# Fitting a helical minibinder to a PIN domain

The target, a bacterial PIN domain-containing protein, poses a mixed chemical problem. Its site sets greasy side chains beside charged ones and loops with exposed backbone. Covering nonpolar surface is generally favorable, but any polar group buried along the way needs a partner to replace water.

Target sequence: MSYLLDTHVFLWALSNPDRIRSEIRALILNPLYPVFISAISAVEISIKQTLGKLQAPNNLEQEIEKRGFQTLALEYRHGARLRHLPNHHQDPFDRLLLAQALEESLTLITHDKKLTSYSAKVLLT

Starting 84-residue binder: SLLEDAENEDDALIALMRKNGFGEQADKILYVYAEAMKDPAGKVDLSEARKENREISKVLDKQFEAYKKEHGEDKTFEEFAASQ

Predicted starting complex, target first:
Amino acid sequence: MSYLLDTHVFLWALSNPDRIRSEIRALILNPLYPVFISAISAVEISIKQTLGKLQAPNNLEQEIEKRGFQTLALEYRHGARLRHLPNHHQDPFDRLLLAQALEESLTLITHDKKLTSYSAKVLLT
Amino acid sequence: SLLEDAENEDDALIALMRKNGFGEQADKILYVYAEAMKDPAGKVDLSEARKENREISKVLDKQFEAYKKEHGEDKTFEEFAASQ
């Protein structure tokens, strides 16, 4: 199985892993499972950090490399998928991450309970 | 559940690595995982173990696709692993 982290879970993995449920933390640390970090998360971090709404380490690319995570580019089809998602949720970054996970057949790991209503391929932590 | 499915996938993949001459790499991956679990914030470097797993998985996926072509497209990875 392959996993996509939402932005908050990614940042917790770097700085505060105790906030991640222990079973899910075990998946993220297991080298047998591909773990992806989306370009969408890079955009979210950049915007929210500039607005003072989020704190992130300066060395994110080094942290991604050290953990053996893979980066995932945003494609036109990921954005286009949003048209087929019900609009239950106002955070555009979380909706885009979910759309990308569905297109790429990834299991999304998220802190947002509202996303669990879209697919069985969502793990809440 | 997704967590139970992950555990079953682990067992099959490790068994297949051992049977295909990747036993040392499987042992290294499991060792690094155990070290990371002892100190999740201690920053155990996972990059090499994950890179090795990606390369081995490419080899095993190629063999699995060949196995399905010979034995049926409905064959599972667990069935492939058990056949080796």
């Amino acid at each position: 199985m392959s996993y996509l982290l939402d932005t908050h879970v990614f940042l917790w993995a770097l700085s505060n892993p105790d906030r991640i449920r222990s079973e899910i933390r075990a998946l993220i640390l297991n080298p047998l499972y591909p773990v992806f970090i989306s370009a969408i998360s890079a955009v979210e971090i950049s915007i929210k950090q500039t607005l003072g709404k989020l704190q992130a380490p300066n060395n994110l690319e080094q942290e991604i490399e050290k953990r053996g995570f893979q980066t995932l580019a945003l494609e036109y089809r990921h954005g286009a998928r949003l048209r087929h998602l019900p609009n239950h949720h106002q955070d555009p970054f979380d909706r885009l991450l979910l759309a990308q996970a569905l297109e790429e057949s990834l299991t999304l790991i998220t802190h947002d309970k509202k996303l669990t209503s879209y697919s069985a391929k969502v793990l809440l932590t | 559940s997704l967590l139970e499915d992950a555990e079953n996938e682990d067992d099959a993949l490790i068994a297949l690595m051992r049977k295909n001459g990747f036993g040392e790499q499987a042992d290294k991956i499991l060792y690094v995982y155990a070290e990371a679990m002892k100190d999740p914030a201690g920053k155990v470097d996972l990059s090499e173990a994950r890179k090795e797993n990606r390369e081995i998985s490419k080899v095993l996926d190629k063999q699995f696709e060949a196995y399905k072509k010979e034995h049926g497209e409905d064959k599972t990875f667990e069935e492939f692993a058990a056949s080796q």

Every structure and outcome here is computed, and none rests on a binding measurement. Each trial makes one or more swaps in the reference, the best design so far.

## Trial 1: L2E/D10L

If the binder is given L2E/D10L, it is predicted to bind the target better. In helix 1, E2 adds a hydrogen bond to target T107. L10 gives up the aspartate's hydrogen bonds to target N30 and Y33 but still lies against target L32 and Y33, a plausible home for a nonpolar side chain. Neither swap can take sole credit, and both enter the reference.

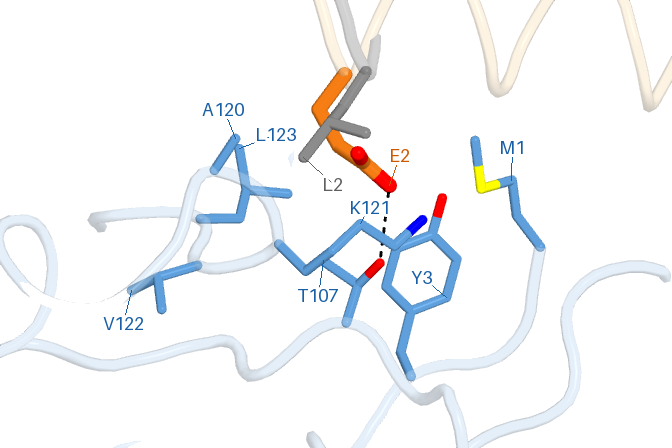
L2E near target M1, T107 and L123, with the old side chain gray, the new one orange and target residues blue. Only one of the repeated predictions is pictured each time, with dashes for its possible hydrogen bonds; a bond that most other predictions lack is treated as absent in the text.

## Trial 2: A26L

Predicted binding after A26L is better than that of the reference. The alanine in helix 2 makes no steady contact, whereas leucine reaches target L32, probably extending the hydrophobic cover that binder L10, L13, I14, M17 and I29 provide. The swap is kept.

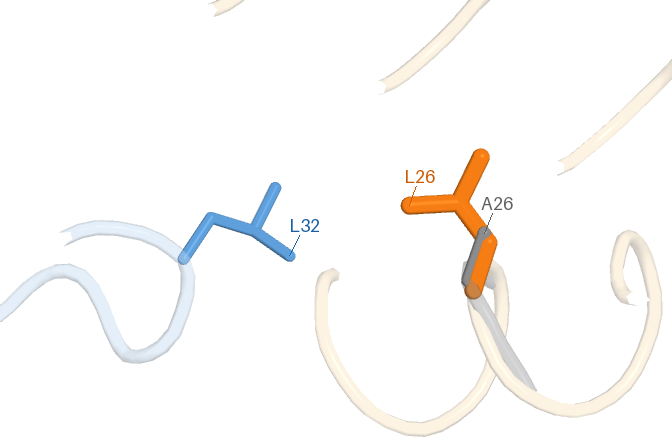
A26L beside target L32.

## Trial 3: E2Q

Once E2Q is made, the binder is expected to grip the target about as tightly as before. The glutamate now only grazes the target, while glutamine hydrogen-bonds to the backbone of target A120 and V122. These bonds may merely replace bonds to water. The reference keeps E2.

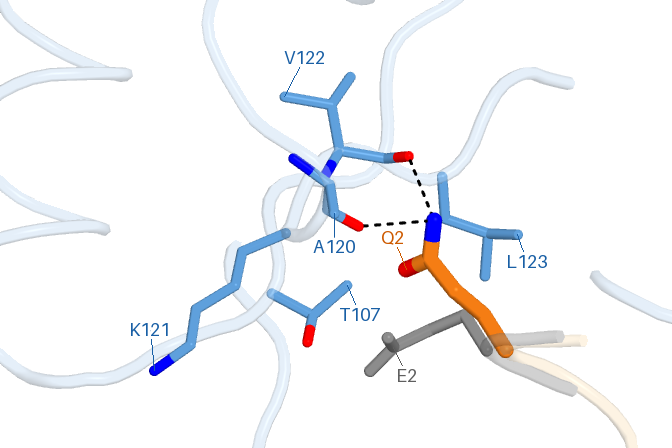
E2Q near target A120, V122 and L123.

## Trial 4: L10V/P40A/R50K

The L10V/P40A/R50K variant is classed as strongly affinity-reducing by prediction, and is dropped. No reliable bound arrangement emerges, so only the old contacts offer clues. Binder L10 covers target L32 and Y33, and loop residue P40 touches target L29. In helix 3, R50 hydrogen-bonds to the backbone of target I28, N30, Y33 and R67, a network that lysine's single amino group probably cannot reproduce.

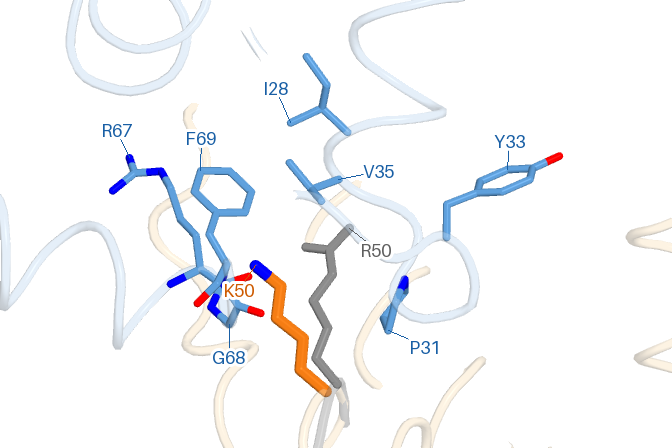
R50K overlaid on the reference pose, near target I28, Y33 and R67.

## Trial 5: E2L/L46K

Swap in E2L/L46K and the design ends up a far weaker predicted binder, with no clear placement on the target. Binder E2 makes little contact, but L46 in helix 3 rests against target L29 and R67. A lysine there could bring like charges together, making it the likelier culprit. Neither swap is kept.

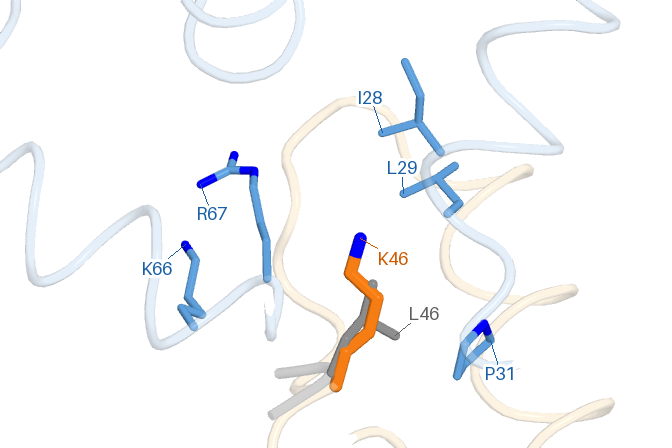
L46K overlaid on the reference pose, near target L29, K66 and R67.

## Trial 6: L30F/L46Q/R54E

Introducing L30F/L46Q/R54E sharply lowers predicted affinity, leaving the pose uncertain and the reference unchanged. Binder L30 only brushes target L32. Glutamine makes position 46 polar again, and glutamate cannot donate the hydrogen bond that binder R54 gives to the backbone of target G68. Any of the swaps could contribute.

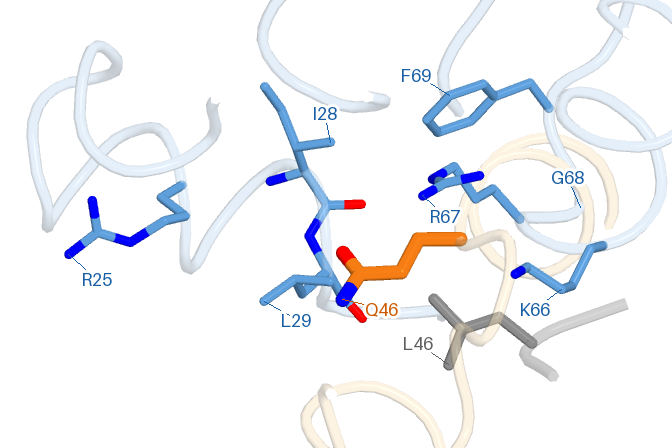
L46Q overlaid on the reference pose, near target L29 and R67.

## Trial 7: L3F/G42R

Given L3F/G42R, the binder is predicted to bind much worse, and the pair is discarded. The complex cannot be placed reliably. Binder L3 touches target L123, where a ring may fit poorly. Loop residue G42 makes a backbone hydrogen bond to target K66, and arginine could restrict that loop or repel the lysine.

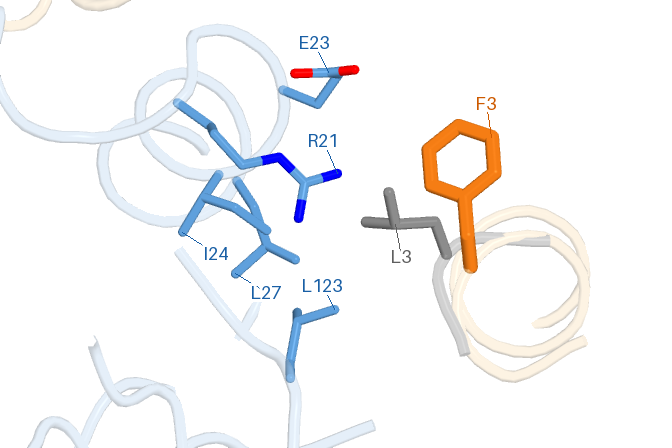
L3F overlaid on the reference pose, near target E23, L27 and L123.

## Trial 8: A6S/R50E

Predicted binding after A6S/R50E is far worse than that of the reference, which stands. No dependable pose remains. Serine adds polarity where binder A6 sits against target Y33. Glutamate at 50 puts a negative charge among backbone carbonyls that accept hydrogen bonds from arginine, probably the greater disruption.

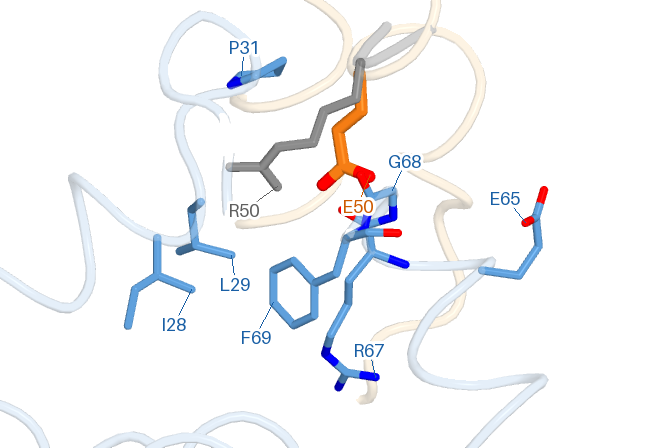
R50E overlaid on the reference pose, near target I28, R67 and F69.

## Trial 9: G42E/N53I/R54D

Once G42E/N53I/R54D is made, the binder is expected to grip far more loosely, so the swaps are left behind. The binding mode is unresolved. Isoleucine cannot make the side-chain hydrogen bond from binder N53 to the backbone of target P31, and aspartate cannot replace R54's bond to target G68. The loop also loses its flexible glycine.

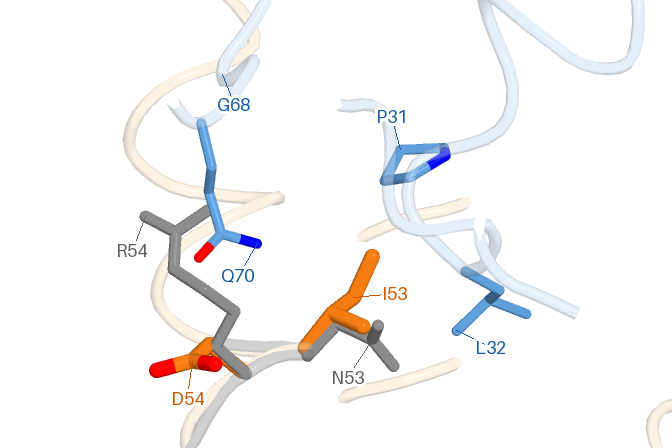
N53I/R54D overlaid on the reference pose, near target P31, L32, G68 and Q70.

## Trial 10: A6L/I29M/Y33L

Prediction classes A6L/I29M/Y33L as strongly affinity-reducing, and it is set aside without a trustworthy pose. Binder A6 lies close to target Y33, I29 meets target P31 and L32, and binder Y33 spans target L29, N30 and P31. All the replacements are hydrophobic, which suggests that shape matters as well as greasiness.

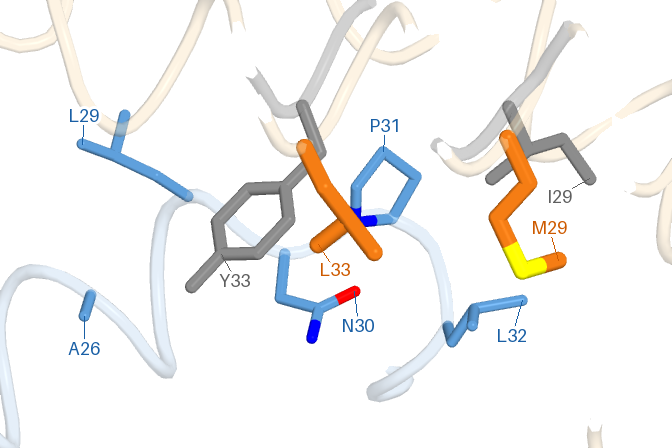
Y33L/I29M overlaid on the reference pose, near target L29, P31 and L32.

## Trial 11: L26A/Y33K/M37K

Swap in L26A/Y33K/M37K and a much weaker binder is predicted, with no settled position. L26A undoes trial 2's contact with target L32. The lysines replace binder Y33 and M37, which both touch target L29, so helix 2 probably loses too much nonpolar surface. The reference stays.

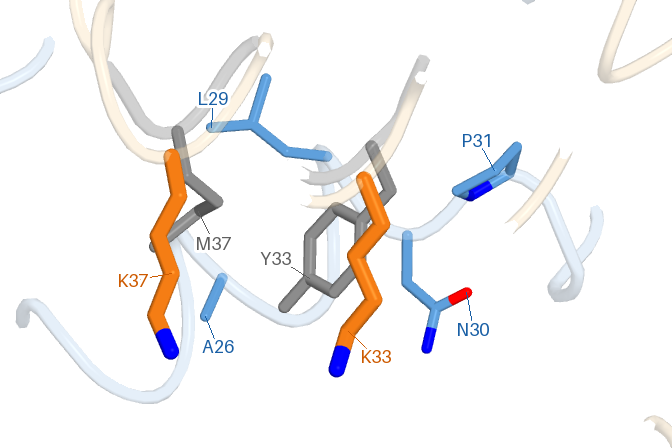
Y33K/M37K near target A26, L29, N30 and P31.

## Trial 12: D45W/N53V

Introducing D45W/N53V greatly lowers predicted affinity, and neither swap is retained. With the pose in doubt, the cause is open. Tryptophan removes a negative charge from the loop beside target K66. Valine, like isoleucine earlier, loses the hydrogen bond from binder N53 to target P31 and is less suited to a helix than leucine or alanine.

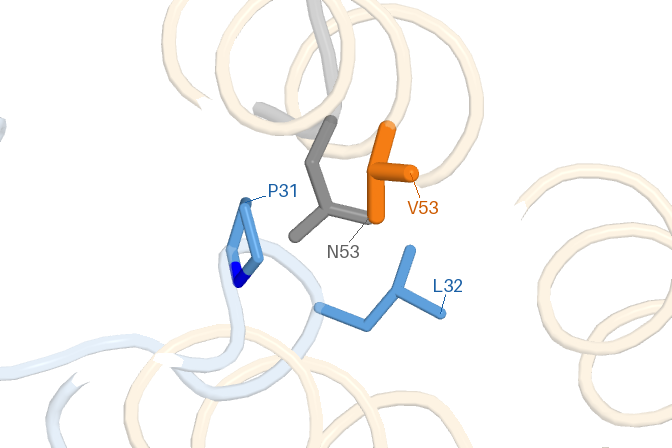
N53V overlaid on the reference pose, near target P31 and L32.

## Trial 13: L10W

If the binder is given L10W, it is predicted to bind worse. Tryptophan touches target L32 and Y33 just as leucine does, so the contacts do not explain the loss. The larger ring may simply fit less well. L10 stays.

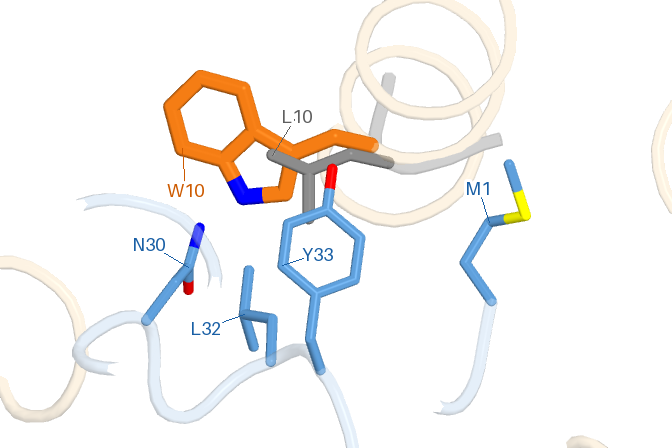
L10W near target L32 and Y33.

## Trial 14: E2L/E9W/M37R

Predicted binding after E2L/E9W/M37R is better than that of the reference. Binder L2 returns and leans on target L123. W9 trades a hydrogen bond to the backbone of target M1 for packing against target M1 and Y33. R37 barely reaches target L29, while binder Y33 gains a hydrogen bond to the backbone of target A26.

Added nonpolar contact may explain the gain, though no swap is isolated. All three enter the reference, and the tolerance of E2L further implicates L46K in trial 5.

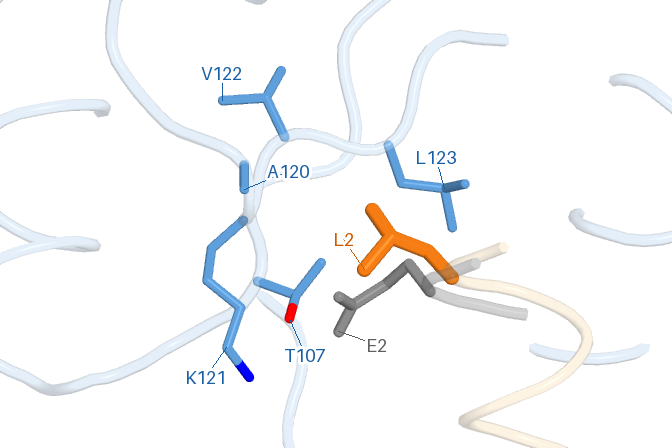
E2L near target T107, K121 and L123.

## Trial 15: D45S

Once D45S is made, the binder is expected to hold on about as tightly as the reference. Serine hydrogen-bonds to the backbone of target K66, and binder S47 gains bonds to target E65, but binder A41 loses its bond to target R67. These changes may cancel. D45 stays, although its charge appears dispensable.

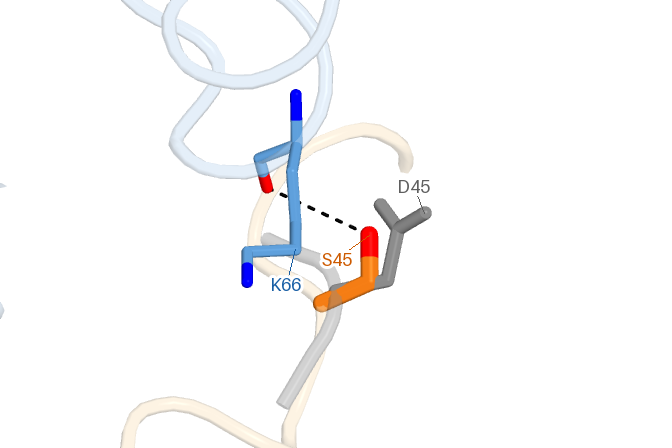
D45S beside target K66.

## Trial 16: I29K/Y33F/R50K

The I29K/Y33F/R50K variant is classed as strongly affinity-reducing by prediction, and is not adopted. Binder K29 still meets target P31 and L32, but brings charge to a nonpolar patch. F33 keeps its packing and loses the bond to target A26. K50 touches only target G68, with arginine's backbone network gone, while binder N53 and R54 also lose contacts. That collapse points to R50K, without isolating it.

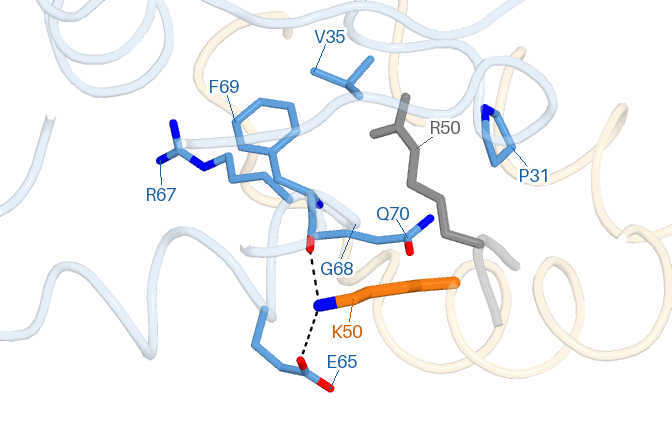
R50K near target P31, R67, G68 and F69.

## What this target wants

The best design is the one from trial 14, predicted to bind far better than the start. It carries E9W, D10L, A26L and M37R, with position 2 back at leucine.

Final sequence: SLLEDAENWLDALIALMRKNGFGEQLDKILYVYAEARKDPAGKVDLSEARKENREISKVLDKQFEAYKKEHGEDKTFEEFAASQ

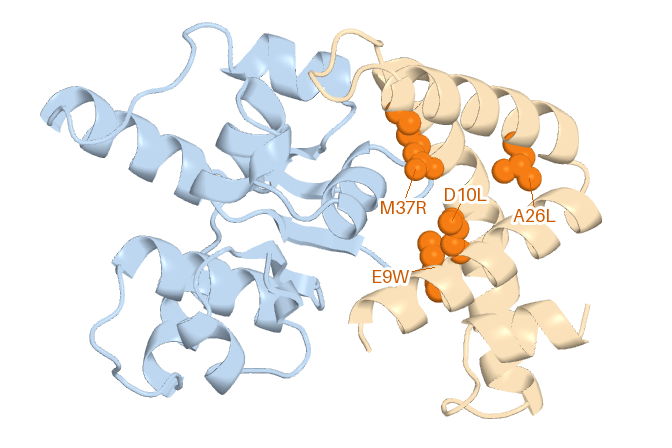
The final complex, with the target pale blue, the binder pale orange and side chains that differ from the start as orange spheres.

The predictions favor a fitted hydrophobic cover over target P31, L32 and Y33, built from binder A6, L10, L13, I14, M17, L26 and I29, with W9 alongside. Single swaps support leucine over alanine at 26 and over tryptophan at 10. Binder Y33 and L46 supply nonpolar surface against target L29.

They also favor hydrogen-bond donors facing the target's backbone, namely binder R50, N53 and R54, and glycine at 42 in the loop. Positions 2 and 45 appear more forgiving, and new hydrogen bonds there bring no predicted gain.

The changes to avoid are replacing R50, even with lysine, putting polar side chains at 46, nonpolar ones at 53 or acids at 54, and adding charge at 29 or 33. Because these warnings come from combined swaps, each is an inference.